The starting design is an antibody Fv directed at a bacterial DUF1311 domain-containing protein. All structures and binding outcomes here come from computation, and none has been measured.

Target: MRKLLFLLLLFPIFSVRAAEPEILCPGQNTVEMRWCASKGLEESRRALKEQLPQEILEKWEQVTKDVCSVAHAPYREGTIYPQMVVGCDDRLNRVLLEEFRRLGS

Starting design: VH: QVQLVQSGAEVKKPGASVKVSCKASGYTFTSYNINWVRQATGQGLEWMGWIYIKTGLTGYAQKFQGRVTMTRNTSISTAYMELSSLRSEDTAVYYCARSLSEDNILILAYWGQGTTVTVSS VL: QSVLTQPPSVSAAPGQKVTISCSGSSSNIGDFAVSWYQQLPGTAPKLLIYDNNKRPSGIPDRFSGSKSGTSATLGITGLQTGDEADYYCGTEDGYLKPIWVFGGGTKLTVL

Here is the predicted structure of the unmutated complex.
Amino acid sequence: MRKLLFLLLLFPIFSVRAAEPEILCPGQNTVEMRWCASKGLEESRRALKEQLPQEILEKWEQVTKDVCSVAHAPYREGTIYPQMVVGCDDRLNRVLLEEFRRLGS
Amino acid sequence: QVQLVQSGAEVKKPGASVKVSCKASGYTFTSYNINWVRQATGQGLEWMGWIYIKTGLTGYAQKFQGRVTMTRNTSISTAYMELSSLRSEDTAVYYCARSLSEDNILILAYWGQGTTVTVSS
Amino acid sequence: QSVLTQPPSVSAAPGQKVTISCSGSSSNIGDFAVSWYQQLPGTAPKLLIYDNNKRPSGIPDRFSGSKSGTSATLGITGLQTGDEADYYCGTEDGYLKPIWVFGGGTKLTVL
Repeated sequence: MRKLLFLLLLFPIFSVRAAEPEILCPGQNTVEMRWCASKGLEESRRALKEQLPQEILEKWEQVTKDVCSVAHAPYREGTIYPQMVVGCDDRLNRVLLEEFRRLGS
Repeated sequence: QVQLVQSGAEVKKPGASVKVSCKASGYTFTSYNINWVRQATGQGLEWMGWIYIKTGLTGYAQKFQGRVTMTRNTSISTAYMELSSLRSEDTAVYYCARSLSEDNILILAYWGQGTTVTVSS
Repeated sequence: QSVLTQPPSVSAAPGQKVTISCSGSSSNIGDFAVSWYQQLPGTAPKLLIYDNNKRPSGIPDRFSGSKSGTSATLGITGLQTGDEADYYCGTEDGYLKPIWVFGGGTKLTVL
């Protein structure tokens, strides 16, 4: 019974580093949409880090950034471009994660 | 007419903190972003960070991460920049600037008059 | 050190033309729009050019901007003594959160 007291220290800590502003995703303007896209990318990158060696993840991210920059080049001059590239990176990460999930089932 | 009026000059000792204010008028304060830029005497412009006034979300230049805090008080239309652990190399003029449009953070269309901060030992 | 490289100084006579270069990389100028700022002696900076080549209201058309690849250029024609100032380019250099960078600045002398 004395060993059960140590289990209370194992609860995962969700994103408690700073109080995040309340933004309803996907956002109402380009500032908010960029914030929302960044949060999505952080999540999918974290998940890929559990599946890939660091060296492979770095190569993947360099290639996907380049591909996504090319794919969204017509919007390069607009305020929406950064979140389009980030959203593209996140989407490609999630396609790759789907492949890993399929293999592990 | 858009106007940004900053607080007066400050003289500080190394290790202290400084908090510069930027009072906005002539527009809807919560609809735009404020950036902070500094310039040491005879040097170039150095971007410090932005604050999204609507929510208080911030983005800081890596150089200032951990020493800078940008805040606002929407009831008095005022933005603030606080820099801690001051050193002599922090001696500069500090500017606030408003973004060009609601959809842009970083195109700096309207500038405050600047606030001189002197850090001397 | 600035990731955007500008010449430290340029000079020309009244009535002449100058160009001021701004060299960056694919992660900044290559992917993001460039702005230019004028700083007259003893004053706050002023926006001259945004979105690579657009002028805010009140900026005369003798100021122009362009971008090619990872470089941007500010052009000033019909130089006047009142154009003597420091000129800064700037652009974004971050996707996750907007991160701004300025060039080191260029001092224009009109002689």

Numbering is sequential along each chain. H: and L: mark the heavy and light chains, and target residues have no prefix.

The Fv sits across target helices and neighboring loops. In CDR-H2, H:Y52 and H:K54 converge on E32, while H:L57 rests against P21 and W35. CDR-H3 meets T30 and V31. The light chain pairs L:D31 with K65, L:E92 with R34 and L:K67 with E77 in salt bridges, and places L:F32 against P82 and L:Y95 against K65, V85 and V86. Each mutant is built on, and compared with, the best design so far, called the baseline.

## L:E92T

With L:E92T applied, binding to the target is presumably reduced. The CDR-L3 glutamate pairs with R34, whereas threonine is short and neutral. Loss of that pairing is a plausible cause, but the mutant cannot be placed reliably on the target.

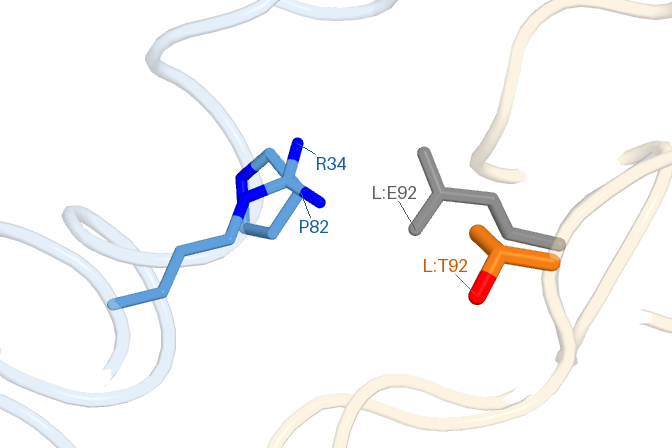
L:E92T is shown near R34 and P82, with the old side chain gray, the new one orange and target residues blue. Here and below, any dashes link polar atoms that lie close in one sampled model; the text goes by what most predictions agree on, which may be fewer bonds.

## H:Y52I and L:D31Y

Predicted binding under H:Y52I and L:D31Y is severely impaired. H:Y52 hydrogen-bonds to N29 and E32, which an isoleucine side chain cannot do, and tyrosine lacks the charge that L:D31 offers K65. The new arrangement is uncertain, and either substitution could be responsible.

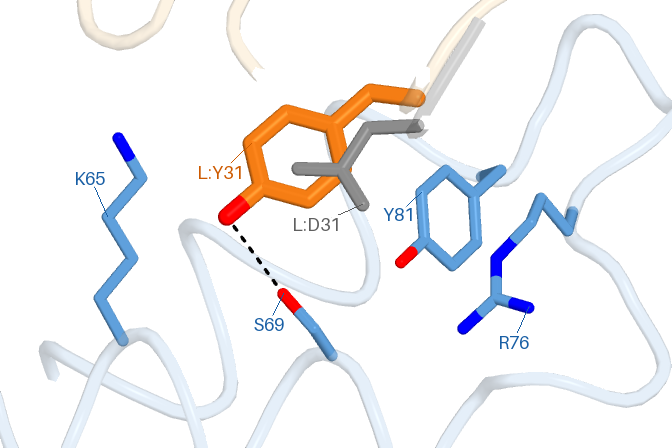
L:D31Y is shown with K65, S69, R76 and Y81.

## L:L96G

Swapping in L:L96G is expected to leave the Fv about as good a binder, so the baseline stands. The CDR-L3 leucine lies against S38 and L41. Glycine gives up that packing, and its backbone bonds to R34 instead of S38. Elsewhere, H:Y52 and H:K54 release E32, while H:W50 reaches V31, H:D103 reaches T79 and L:D31 bonds to S69. These shifts may offset one another.

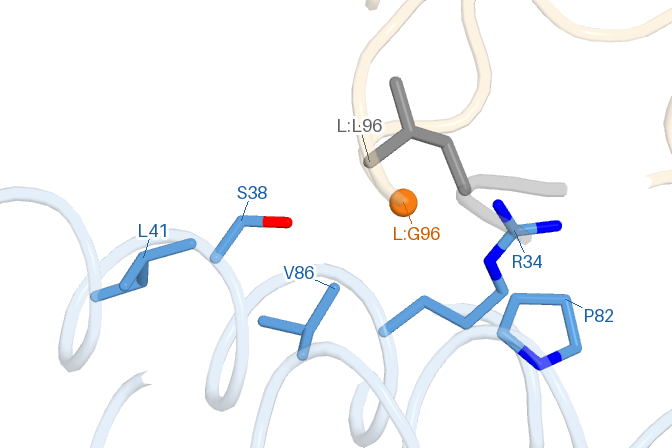
L:L96G is shown with R34, S38 and L41.

## L:Y95F

In the model, L:Y95F stabilizes the complex, and it joins the baseline. Without its hydroxyl, this CDR-L3 ring keeps K65 and V85 and exchanges V86 for Y81 and P82. Its backbone also takes over the hydrogen bond to R34 from L:G94. The largely nonpolar patch seems to suit a plain aromatic ring.

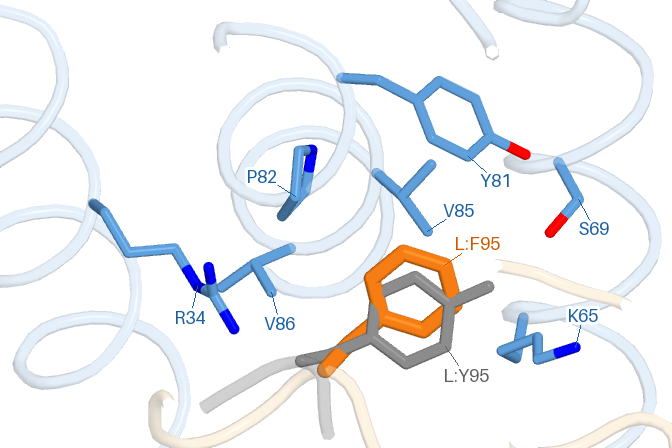
L:Y95F is shown among R34, K65, Y81, P82, V85 and V86.

## H:K54I and H:D103E

With H:K54I and H:D103E, predicted binding goes down. Isoleucine touches P21 but forfeits the lysine's hydrogen bond to Q28 and salt bridge with E32. In CDR-H3, glutamate loses the backbone bond to T30 and only grazes T30 and T79. Either loss of polar contact could matter.

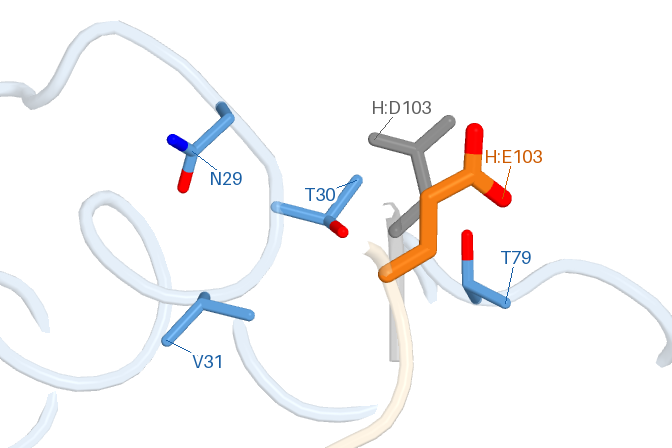
H:D103E is shown with N29, T30, V31 and T79.

## L:E92Q

With L:E92Q applied, binding is presumably much reduced. Glutamine has nearly glutamate's shape but no charge, and the R34 salt bridge dwindles to a faint contact. H:K54 also loses Q28, and L:L96 its packing against S38, though H:D103 engages T30 more closely. Negative charge opposite R34 appears important.

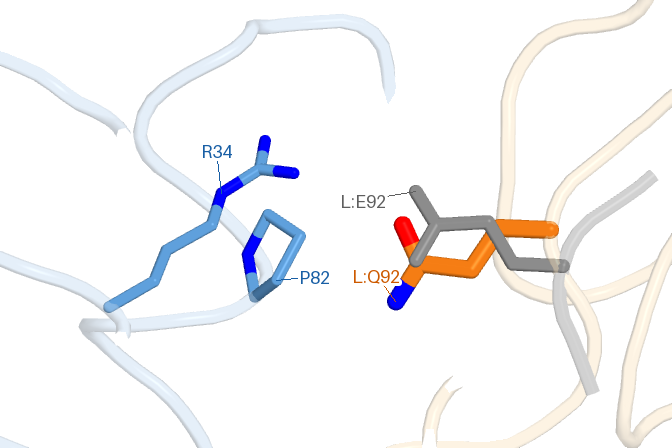
L:E92Q is shown beside R34 and P82.

## H:N33W and L:K97R

Computed binding under H:N33W and L:K97R is greatly impaired. Both original residues make only marginal contact. The CDR-H1 tryptophan now lies against V31 and the CDR-L3 arginine pairs with E42, but H:Y52 loses V31. The bulky indole may crowd that tyrosine, although the effects of the substitutions cannot be separated.

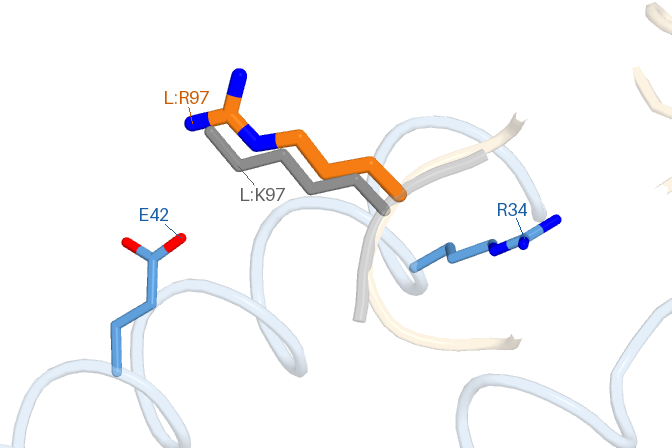
L:K97R is shown with R34 and E42.

## L:D31E

Swapping in L:D31E is predicted to make the Fv a weaker binder. The longer CDR-L1 acid leaves K65 for R76, and its backbone bonds to that of E77. Since the charge is unchanged, its placement near K65 probably matters.

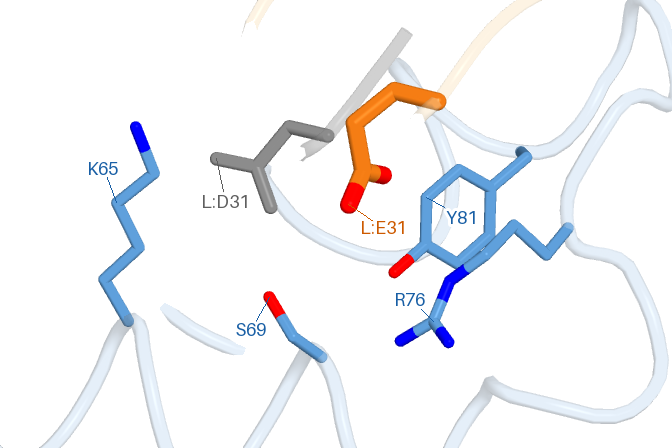
L:D31E is shown with K65, S69, R76 and Y81.

## H:K54N and L:D31Y

Together, H:K54N and L:D31Y strongly destabilize the modelled complex. They remove the charges that pair with E32 and K65, respectively. That could explain the result, but no dependable structure emerges to show the new contacts or apportion the damage.

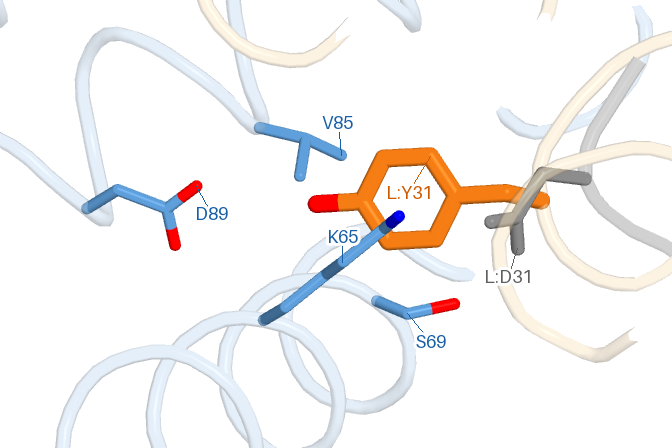
L:D31Y is shown with K65, S69, V85 and D89.

## H:D103S

With H:D103S, expected binding drops. Serine loses the backbone hydrogen bond to T30 and merely brushes T30 and T79, just as glutamate does. Aspartate may hold this part of CDR-H3 in a shape that presents its backbone to the target.

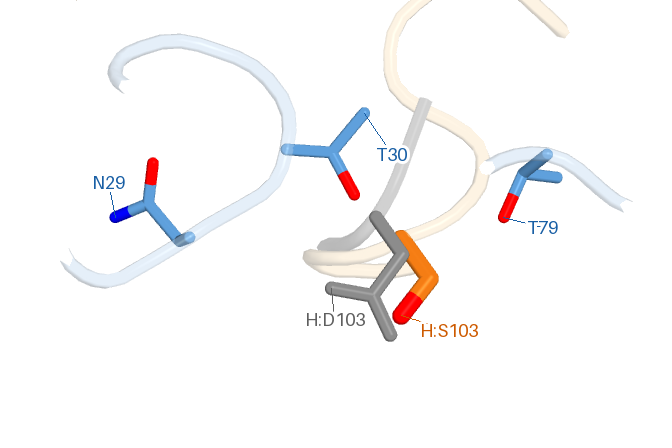
H:D103S is shown near N29, T30 and T79.

## L:F32Y

With L:F32Y applied, binding is predicted to fall sharply. The CDR-L1 ring still meets P82, but L:F95 comes away from Y81 and P82, and H:K54 from Q28. New contacts from H:D103 to T30 and L:L96 to R45 do not compensate. The added hydroxyl may disturb the fit of the neighboring rings.

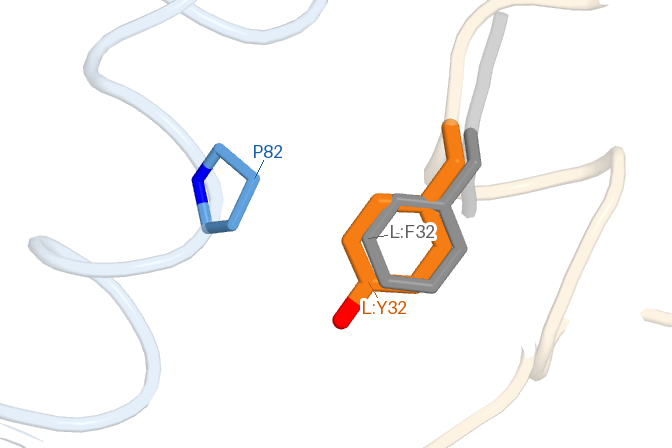
L:F32Y is shown beside P82.

## H:T55L

Modelled binding under H:T55L is roughly preserved, and the substitution is not kept. The CDR-H2 threonine skims E20, P21 and I23, whereas leucine settles against I23. H:D103 gains a hydrogen bond to T30, and L:N52 loses its bond to E77. The extra nonpolar contact brings no evident net benefit.

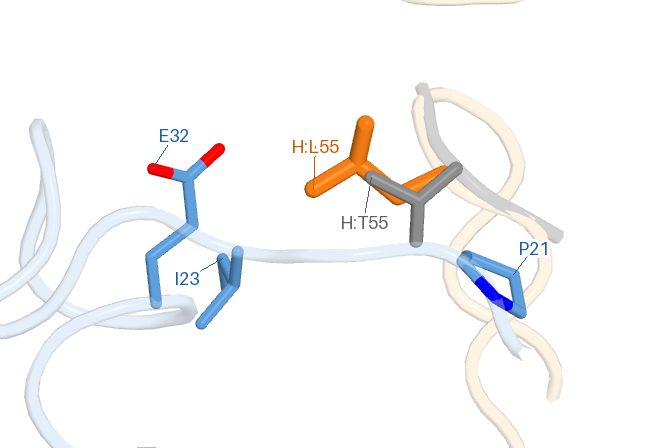
H:T55L is shown with P21, I23 and E32.

## H:L57R

Swapping in H:L57R is expected to leave a far weaker binder. The CDR-H2 leucine rests on W35, a hydrophobic contact that a long, charged arginine may fit poorly. The mutant's placement is too uncertain to confirm this.

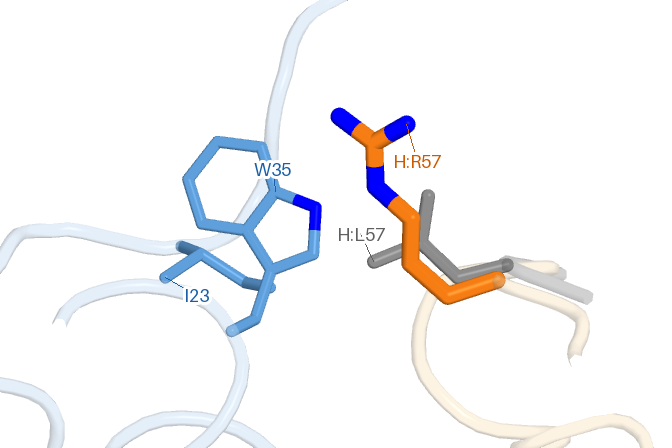
H:L57R is shown with I23 and W35.

## H:T55K and H:L108M

The combination of H:T55K and H:L108M stabilizes the computed complex, and both enter the baseline. Where threonine hardly reaches the target, H:K55 lies along I23 and E32 and takes over the E32 salt bridge from H:K54. The backbones of L:G94 and L:K97 gain bonds to R34, while H:K54 loses Q28 and L:F32 loses P82.

Lysine offers both a hydrocarbon stem and a charge, which may explain the contrast with leucine. Position H:108 in CDR-H3 makes no lasting target contact before or after, but the methionine could contribute indirectly.

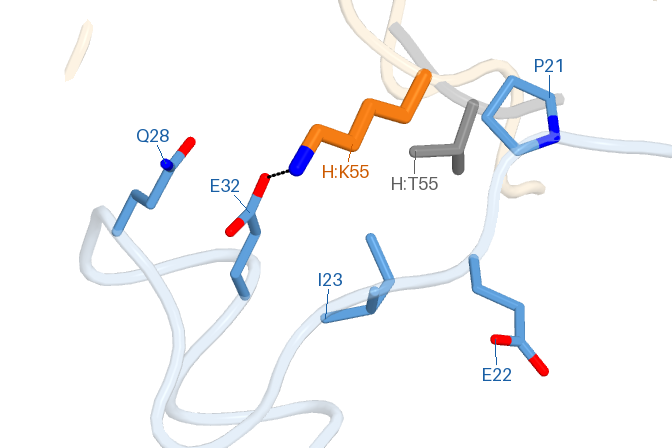
H:T55K is shown with P21, E22, I23, Q28 and E32.

## L:A33L

With L:A33L, predicted binding goes up, and the substitution is carried forward. Both alanine and leucine sit against E77 from CDR-L1. Meanwhile, L:N52 and L:K67 lose their polar links to E77, and L:G94 its bond to R34. Leucine may cover more surface, but the contacts do not explain the gain.

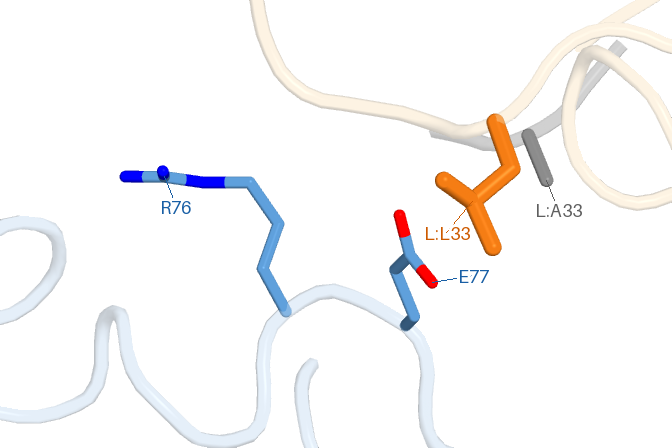
L:A33L is shown beside R76 and E77.

## L:E92D

With L:E92D applied, binding is presumably weakened. The R34 salt bridge survives, yet L:F95 loses Y81 and P82, and H:K55 its packing against E32. Added hydrogen bonds to T30 and E77 do not make up the difference. The shorter acid may have to shift CDR-L3 to reach R34.

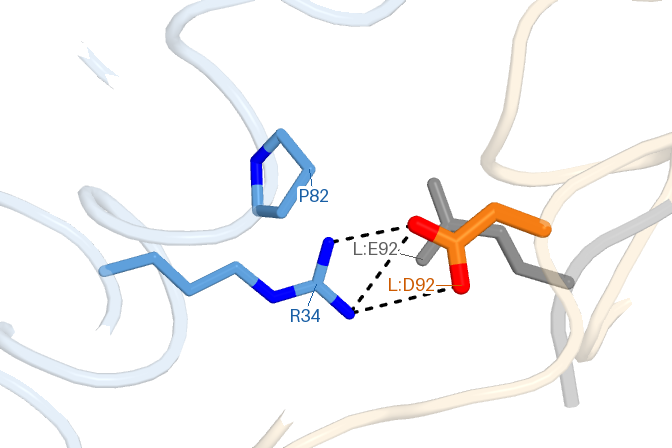
L:E92D is shown with R34 and P82.

## L:D31T

Predicted binding under L:D31T is heavily impaired. Threonine gives up the K65 salt bridge for a glancing contact with Y81. L:F95 also loses its backbone bond to R34, L:K97 a salt bridge with E42, and H:K55 its packing against E32. The aspartate may help align the wider interface.

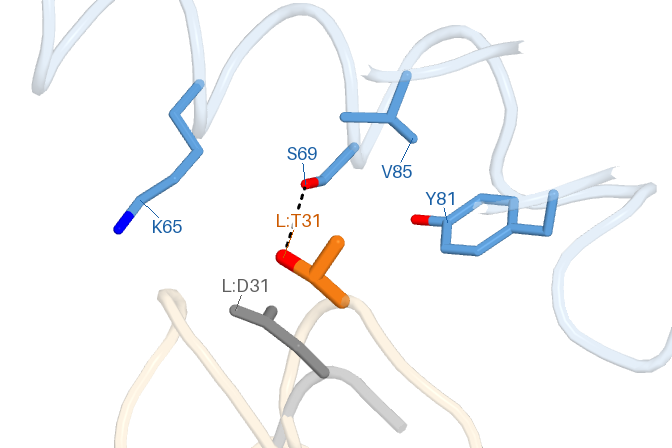
L:D31T is shown with K65, S69, Y81 and V85.

## The resulting design

The best design carries L:Y95F, H:T55K, H:L108M and L:A33L. It is predicted to bind far better than the starting Fv, with moderate confidence in the modelled interface.

Final design: VH: QVQLVQSGAEVKKPGASVKVSCKASGYTFTSYNINWVRQATGQGLEWMGWIYIKKGLTGYAQKFQGRVTMTRNTSISTAYMELSSLRSEDTAVYYCARSLSEDNILIMAYWGQGTTVTVSS VL: QSVLTQPPSVSAAPGQKVTISCSGSSSNIGDFLVSWYQQLPGTAPKLLIYDNNKRPSGIPDRFSGSKSGTSATLGITGLQTGDEADYYCGTEDGFLKPIWVFGGGTKLTVL

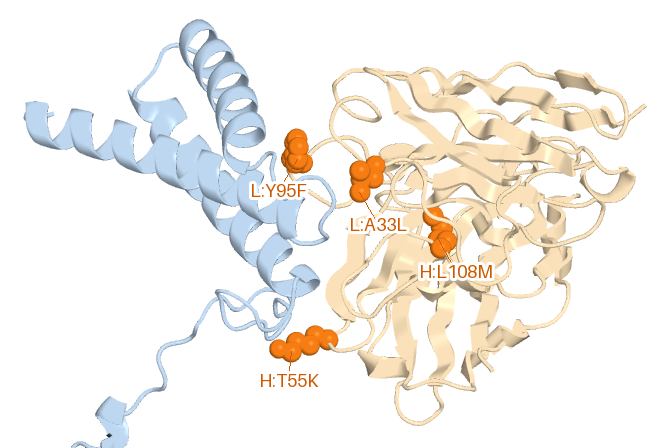
The final complex is shown with the target pale blue, the binder pale orange and side chains that differ from the start as orange spheres.

## What the target wants

The predictions favor acids of the appropriate length: aspartate at L:31 facing K65, and glutamate at L:92 facing R34. Around Y81, P82 and V85, they prefer phenylalanine to tyrosine at both L:32 and L:95. Beside E77, they prefer leucine to alanine at L:33. The L:96 side chain appears dispensable, at least in the starting design.

On the heavy chain, they favor aspartate at H:103 by T30, leucine at H:57 against W35, and a CDR-H2 lysine within reach of E32 alongside H:Y52. Support for that lysine and tyrosine comes from double mutants, and the gain with H:K55 is seen only together with H:M108.

The predictions argue against neutralizing or resizing the key acids, adding hydroxyls to the rings near P82, or putting arginine against W35. They also caution against judging a substitution by its own contacts, since a new or retained salt bridge can accompany lost packing elsewhere and weaker predicted binding.